Substitutions in a nanobody against a response regulatory domain

The target is a response regulatory domain-containing protein, modelled with this sequence: MAKVMVVDDAYSDLQVMESILRSAGHEVVTYLDGEHLEEKIVVERPDVLLLDIVMPKRNGFDVLRGLRKDQRTKQTHVVVVSSKNQESDRLWGLKQGADEYLPKPFTAEQLLTAVRRFAR

The starting nanobody, numbered sequentially rather than by an antibody scheme: DVQLVESGGGLVQAGGSLRLSCAASGFTVNSYLMYWGRQAPGKGREWVSGISRGGGLIAYASSVKGRFTISRDNAKNTLYLQMNNLKPEDTALYYCAKDEDGGFSGLDYWGQGTQVTVSS

All structures and binding outcomes here are a computer model's predictions, not measurements.

What happens with Ala59→Tyr, which enlarges a CDR2 side chain resting on the target's Leu91? The predicted effect is positive, and this mutant becomes the baseline. Tyr59 still lies against Leu91, perhaps covering more of its nonpolar surface. The binder's Phe104 also moves from target Lys95 to Arg65, so the gain may not be purely local.

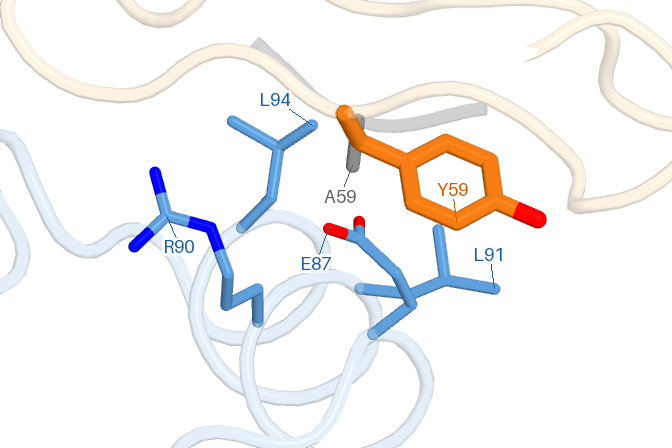
Ala59→Tyr, with the old side chain in gray, the new one in orange, and target Glu87, Arg90, Leu91 and Leu94 in blue. Dashes in these pictures mark polar contacts in a single prediction; the text counts only contacts that most of the models share.

How does Ile51→Leu + Ile58→Leu fare, given that these CDR2 residues only graze target Leu94 and Arg90, respectively? Predicted affinity falls sharply, and the model cannot place the binder with confidence. Isoleucine branches nearer the backbone than leucine and favors extended strands, so one or both isoleucines may support the shape of CDR2.

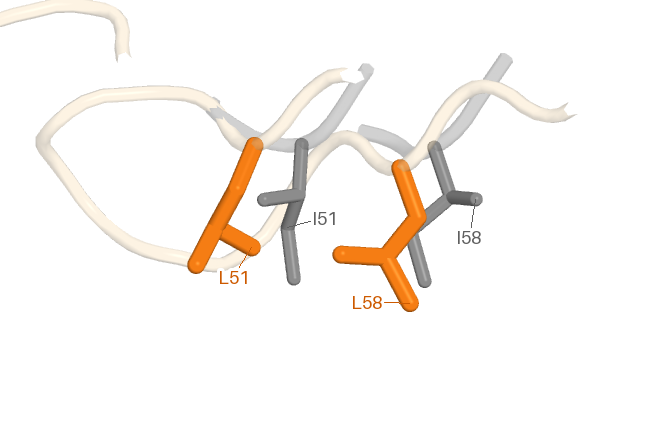
Ile51→Leu + Ile58→Leu, with no target residue near enough to draw.

In CDR3, Gly102 brushes the target's Lys95 and Gln96, so what does Gly102→Tyr do? It is predicted to stabilize the complex and is carried forward. Tyr102 packs against target Arg68, Gln96 and Gly97, and its backbone forms a hydrogen bond with Arg65. The ring probably fills space that glycine leaves empty, and an aromatic face is a good partner for arginine.

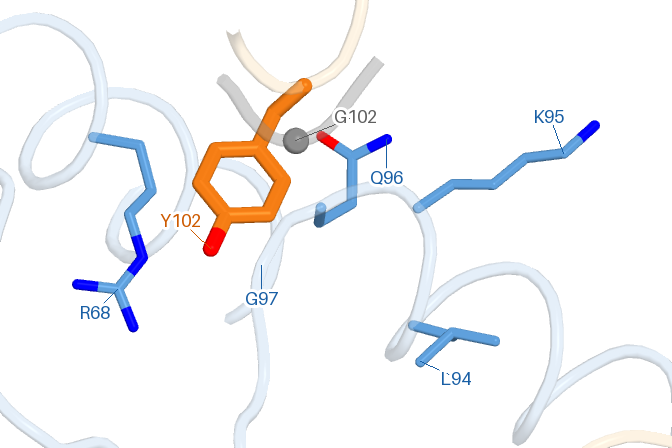
Gly102→Tyr beside target Arg68, Leu94, Lys95, Gln96 and Gly97.

What follows from Gly55→Pro, at a CDR2 position just within reach of target Arg117? By the model, this mutant is much less likely to bind, and no reliable pose emerges. Proline restricts the backbone far more than glycine does, which the loop may not accommodate in this baseline.

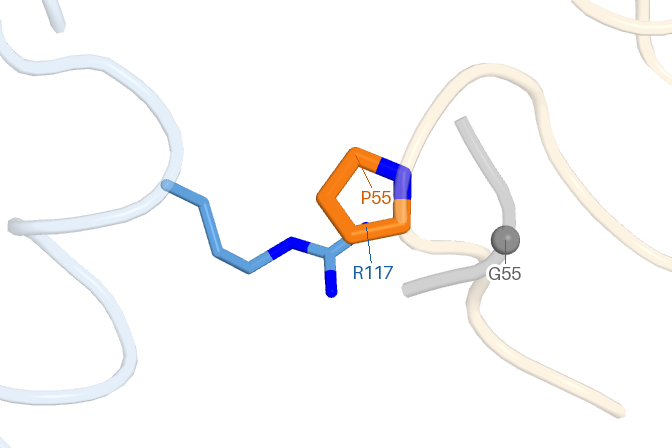
Gly55→Pro laid onto the earlier design's pose, near target Arg117.

The binder's Arg53, in CDR2, forms a salt bridge with target Asp99 and hydrogen bonds with Gln75 and the backbone of Gln75 and Thr76, but it also sits near the like charge of target Arg68. What is the balance for Arg53→His? The predicted effect is strongly negative, leaving the binder's placement uncertain. Histidine is shorter and mostly neutral, so it probably cannot sustain that network, a loss that would outweigh any relief from repulsion.

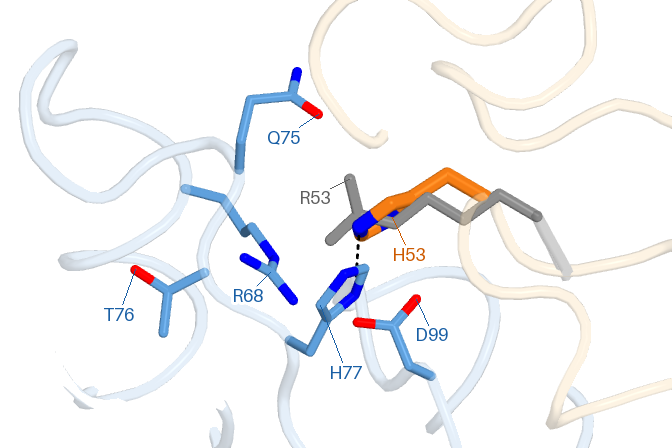
Arg53→His among target Arg68, Gln75, Thr76, His77 and Asp99.

What comes of Ile58→Glu + Gly103→Asp, which puts acids where the binder lightly touches target Arg90 and Arg65, respectively? The pair is expected to hurt badly, and the model finds no convincing complex. Nearby opposite charges do not guarantee salt bridges. Losing the nonpolar bulk of Ile58 or the flexibility of Gly103 could be responsible, and this mutant cannot separate the two.

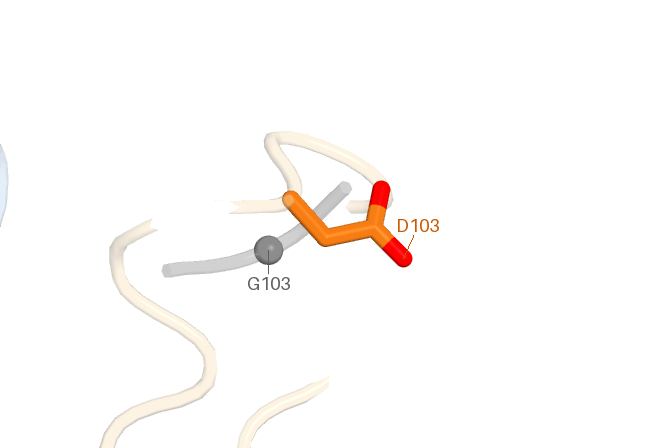
Gly103→Asp, with no target residue close enough to show.

Gly56 in CDR2 skims the target's Asp99, Glu100, Tyr101 and Arg117, so how is Gly56→Asp received? It is predicted to destabilize the complex severely, with no dependable pose. A likely reason is that it pushes a negative charge toward two target acids, where there may be little room for a side chain.

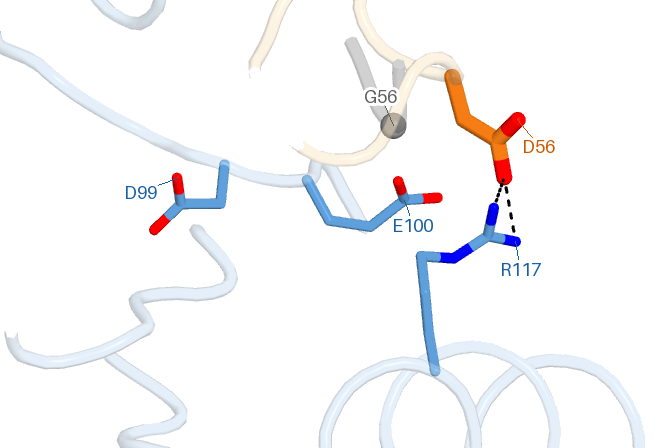
Gly56→Asp near target Asp99, Glu100 and Arg117.

Does Leu107→Asp matter, at a CDR3 position with no lasting contact with the target? Predicted affinity rises, and Asp107 joins the baseline alongside Tyr59 and Tyr102. The aspartate makes no consistent contact either, so the contacts do not explain the gain. An effect on loop shape or overall charge is possible.

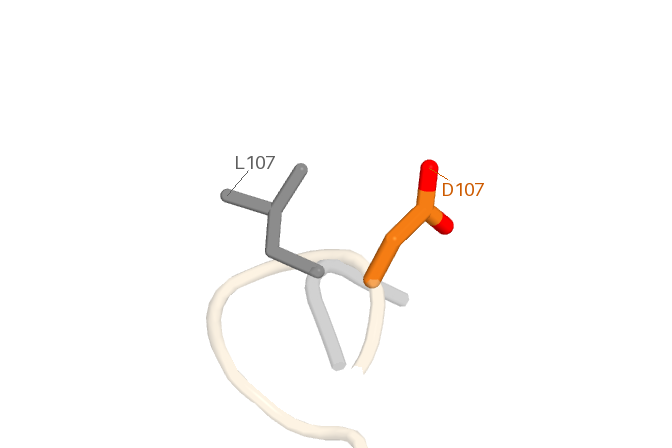
Leu107→Asp, with no target residue within drawing distance.

With Asp107 in place and Gly55 making no regular contact with the target, what does Gly55→Pro do now? Predicted affinity again falls steeply, and the model settles on no trustworthy pose. The change in CDR3 apparently does nothing to ease proline into CDR2.

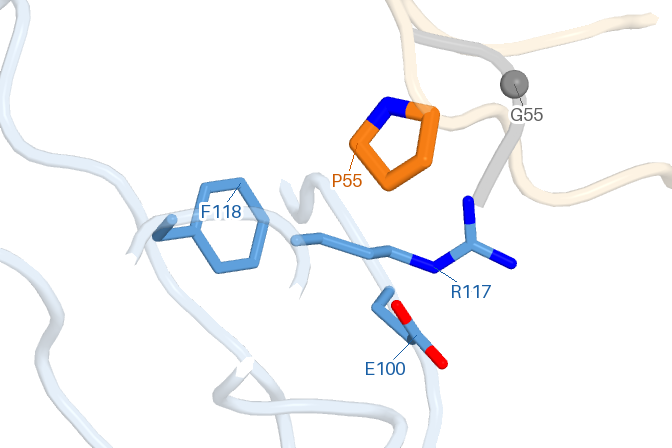
Gly55→Pro overlaid on the earlier design's pose, with target Glu100, Arg117 and Phe118.

What if Tyr102→Gly removes the ring that lies against target Arg68 and Gly97? The reversal is expected to hurt greatly, and the binder can no longer be positioned reliably. This supports the idea that the ring anchors CDR3, although earlier designs do adopt a pose with glycine here.

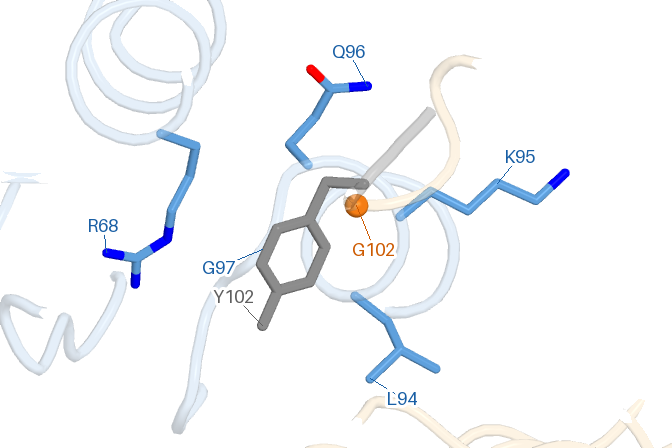
Tyr102→Gly beside target Arg68, Leu94, Lys95, Gln96 and Gly97.

How about Tyr102→Gly + Phe104→Tyr, which pairs that same removal with a hydroxyl on the CDR3 ring touching target Arg65, Arg68 and Lys69? This mutant is far less likely to bind than the baseline, by the model. Tyr104 contacts Arg65 and Lys69 and hydrogen-bonds to the latter, while the binder's Gly102 and Gly103 form backbone-to-backbone hydrogen bonds with target Gln96 and Lys95, respectively. Neither substituted position packs against Arg68 any longer, however, and the binder's Leu57 and Tyr59 lose contact with target Glu100 and Glu87. The new hydrogen bonds seem insufficient to repay the lost packing.

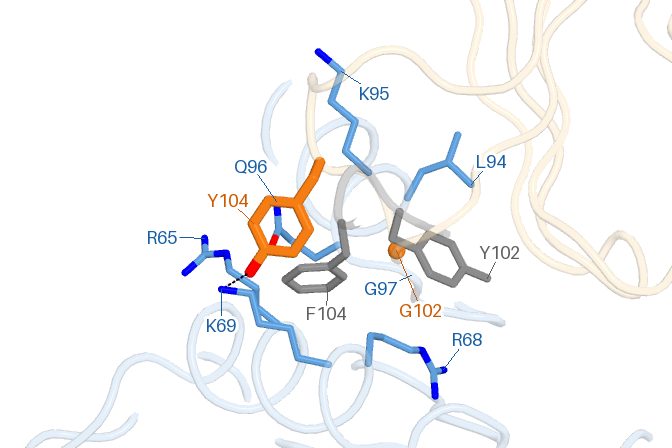
Tyr102→Gly + Phe104→Tyr with target Arg65, Arg68, Lys69 and Leu94 through Gly97.

What does Phe104→Gln do, putting a polar side chain where the ring meets target Arg65, Arg68 and Lys69? The predicted effect is negative, so Phe104 stays. Gln104 reaches Arg65 and Lys69 but not Arg68, while the binder's Tyr102 picks up target Gln96. Arginine and lysine have long hydrocarbon stems, which probably pack better against a nonpolar partner.

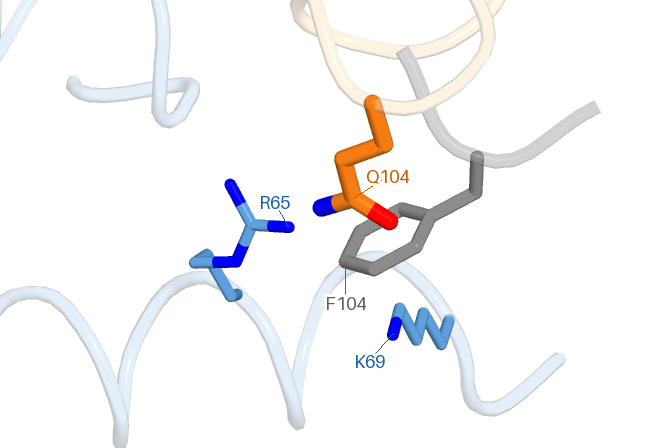
Phe104→Gln near target Arg65 and Lys69, with the old binder laid onto the new pose.

What results from Gly55→Pro + Tyr59→Ala, when Gly55 has no persistent partner and Tyr59 leans on target Glu87 and Leu91? The pair is predicted to stabilize the complex, and both substitutions enter the baseline. Pro55 sits against target Arg117 and Phe118, and Ala59 against Arg90, Leu91 and Leu94. The binder's Arg53 gains packing with target Gln75, while its Trp47, Ser52 and Leu57 lose packing with Leu94, Asp99 and Arg90, respectively.

Proline is strongly disfavored in both mutants that retain Tyr59, and alanine ranks below tyrosine in the starting background, so these substitutions appear to depend on each other. Perhaps the smaller residue at 59 lets CDR2 settle in a way that brings proline onto the target.

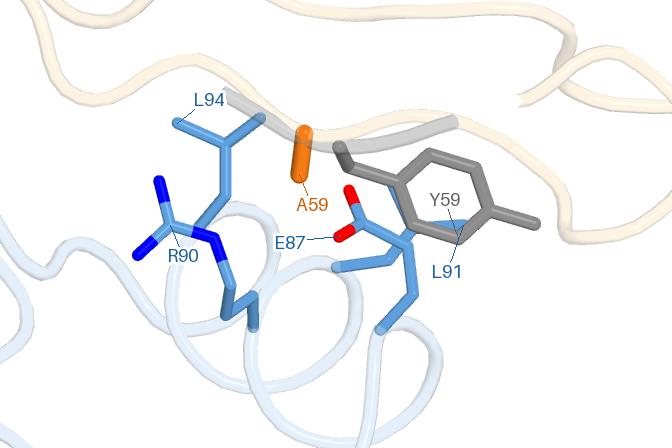
Tyr59→Ala with target Glu87, Arg90, Leu91 and Leu94.

The binder's Ile58 and Tyr102 now make backbone hydrogen bonds to target Arg90 and Arg65, respectively, and the tyrosine also rests on Arg68 and Gly97. Where does Ile58→Ser + Tyr102→Gln lead? Predicted affinity falls a long way, and no credible pose remains. Both new residues could offer the same backbone bonds, which points to the lost side chains, though neither substitution can be singled out.

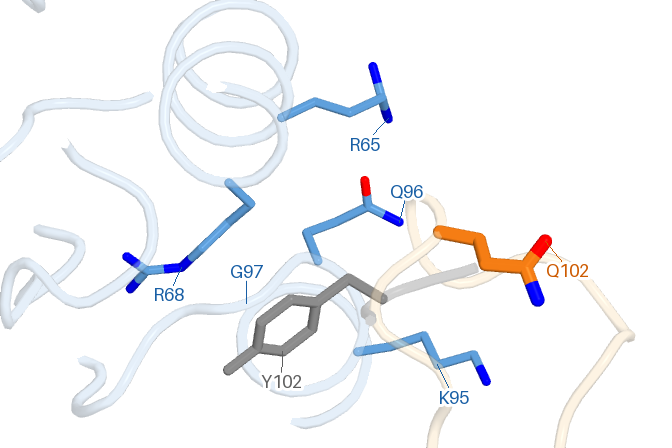
Tyr102→Gln among target Arg65, Arg68, Lys95, Gln96 and Gly97.

What changes with Phe104→Ile, which sets a branched hydrocarbon in place of the ring against target Arg65, Arg68 and Lys69? Predicted affinity is about the same, and the baseline keeps Phe104. Ile104 touches Arg68 and Lys69, and the binder's Tyr102 gains target Gln96. Meanwhile the binder's Arg53 stops packing against Gln75, and its Asp101 loses a salt bridge to target Lys74. Taken with the glutamine mutant, this suggests that nonpolar bulk matters more than aromaticity at 104.

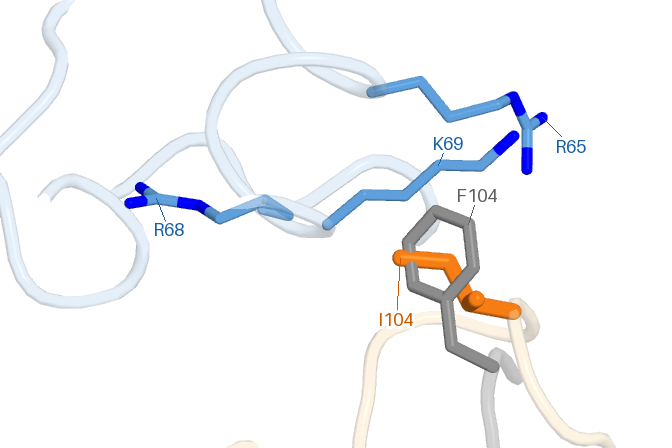
Phe104→Ile beside target Arg65, Arg68 and Lys69.

How does Tyr102→Asn turn out, with a small amide replacing the residue that covers target Arg68 and Gly97 and bonds through its backbone to Arg65? It is expected to hurt severely, and the model gives no clear binding arrangement. Like glycine and glutamine, asparagine lacks the broad, flat surface that this site seems to prefer.

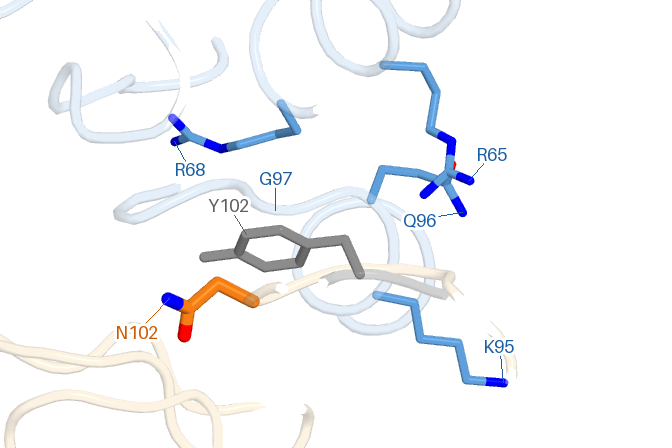
Tyr102→Asn laid onto the earlier design's pose, with target Arg65, Arg68, Lys95, Gln96 and Gly97.

The best design overall carries Gly55→Pro + Gly102→Tyr + Leu107→Asp, with position 59 back at its original alanine. By the model, it is far more likely to bind than the start, and its interface is predicted with confidence.

Its sequence is: DVQLVESGGGLVQAGGSLRLSCAASGFTVNSYLMYWGRQAPGKGREWVSGISRGPGLIAYASSVKGRFTISRDNAKNTLYLQMNNLKPEDTALYYCAKDEDYGFSGDDYWGQGTQVTVSS

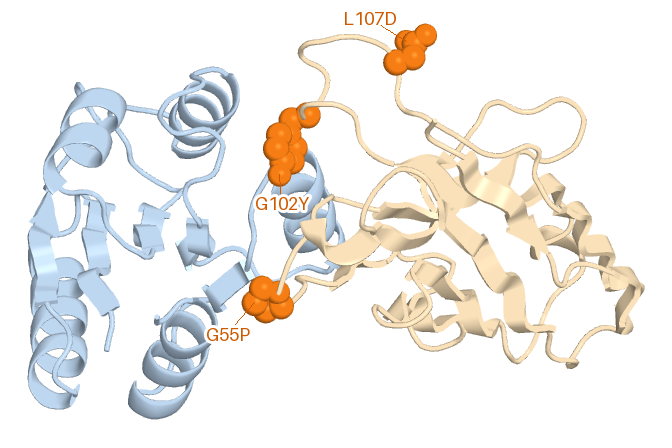
The whole final complex, with the target in pale blue, the binder in pale orange, and side chains that differ from the start as orange spheres.

Against this target, the predictions favor a nonpolar center bordered by polar contacts. The binder's Leu33, Trp47, Leu57 and Ala59 cover the target helix around Leu91 and Leu94. In CDR2, the long, positive Arg53 reaches target Asp99 and the loop at Gln75 and Thr76, and histidine is a poor replacement. The modelled border also includes hydrogen bonds from the binder's Ser52, Ile58 and Tyr60, and salt bridges from its Lys65 and Asp101 to target Glu87 and Lys74, though no mutant tests these individually.

In CDR3, the predictions favor tyrosine at 102, against target Arg68 and Gly97, and a bulky nonpolar residue such as phenylalanine or isoleucine at 104. They prefer aspartate to leucine at 107, for reasons the contacts do not reveal. Proline at 55 is favored when 59 is alanine, but not when it is tyrosine. They argue against small or amide side chains at 102, glutamine at 104, and aspartate in place of Gly56, beside the target's acids. Ile51, Ile58 and Gly103 are safest kept, although the evidence for them comes only from paired substitutions.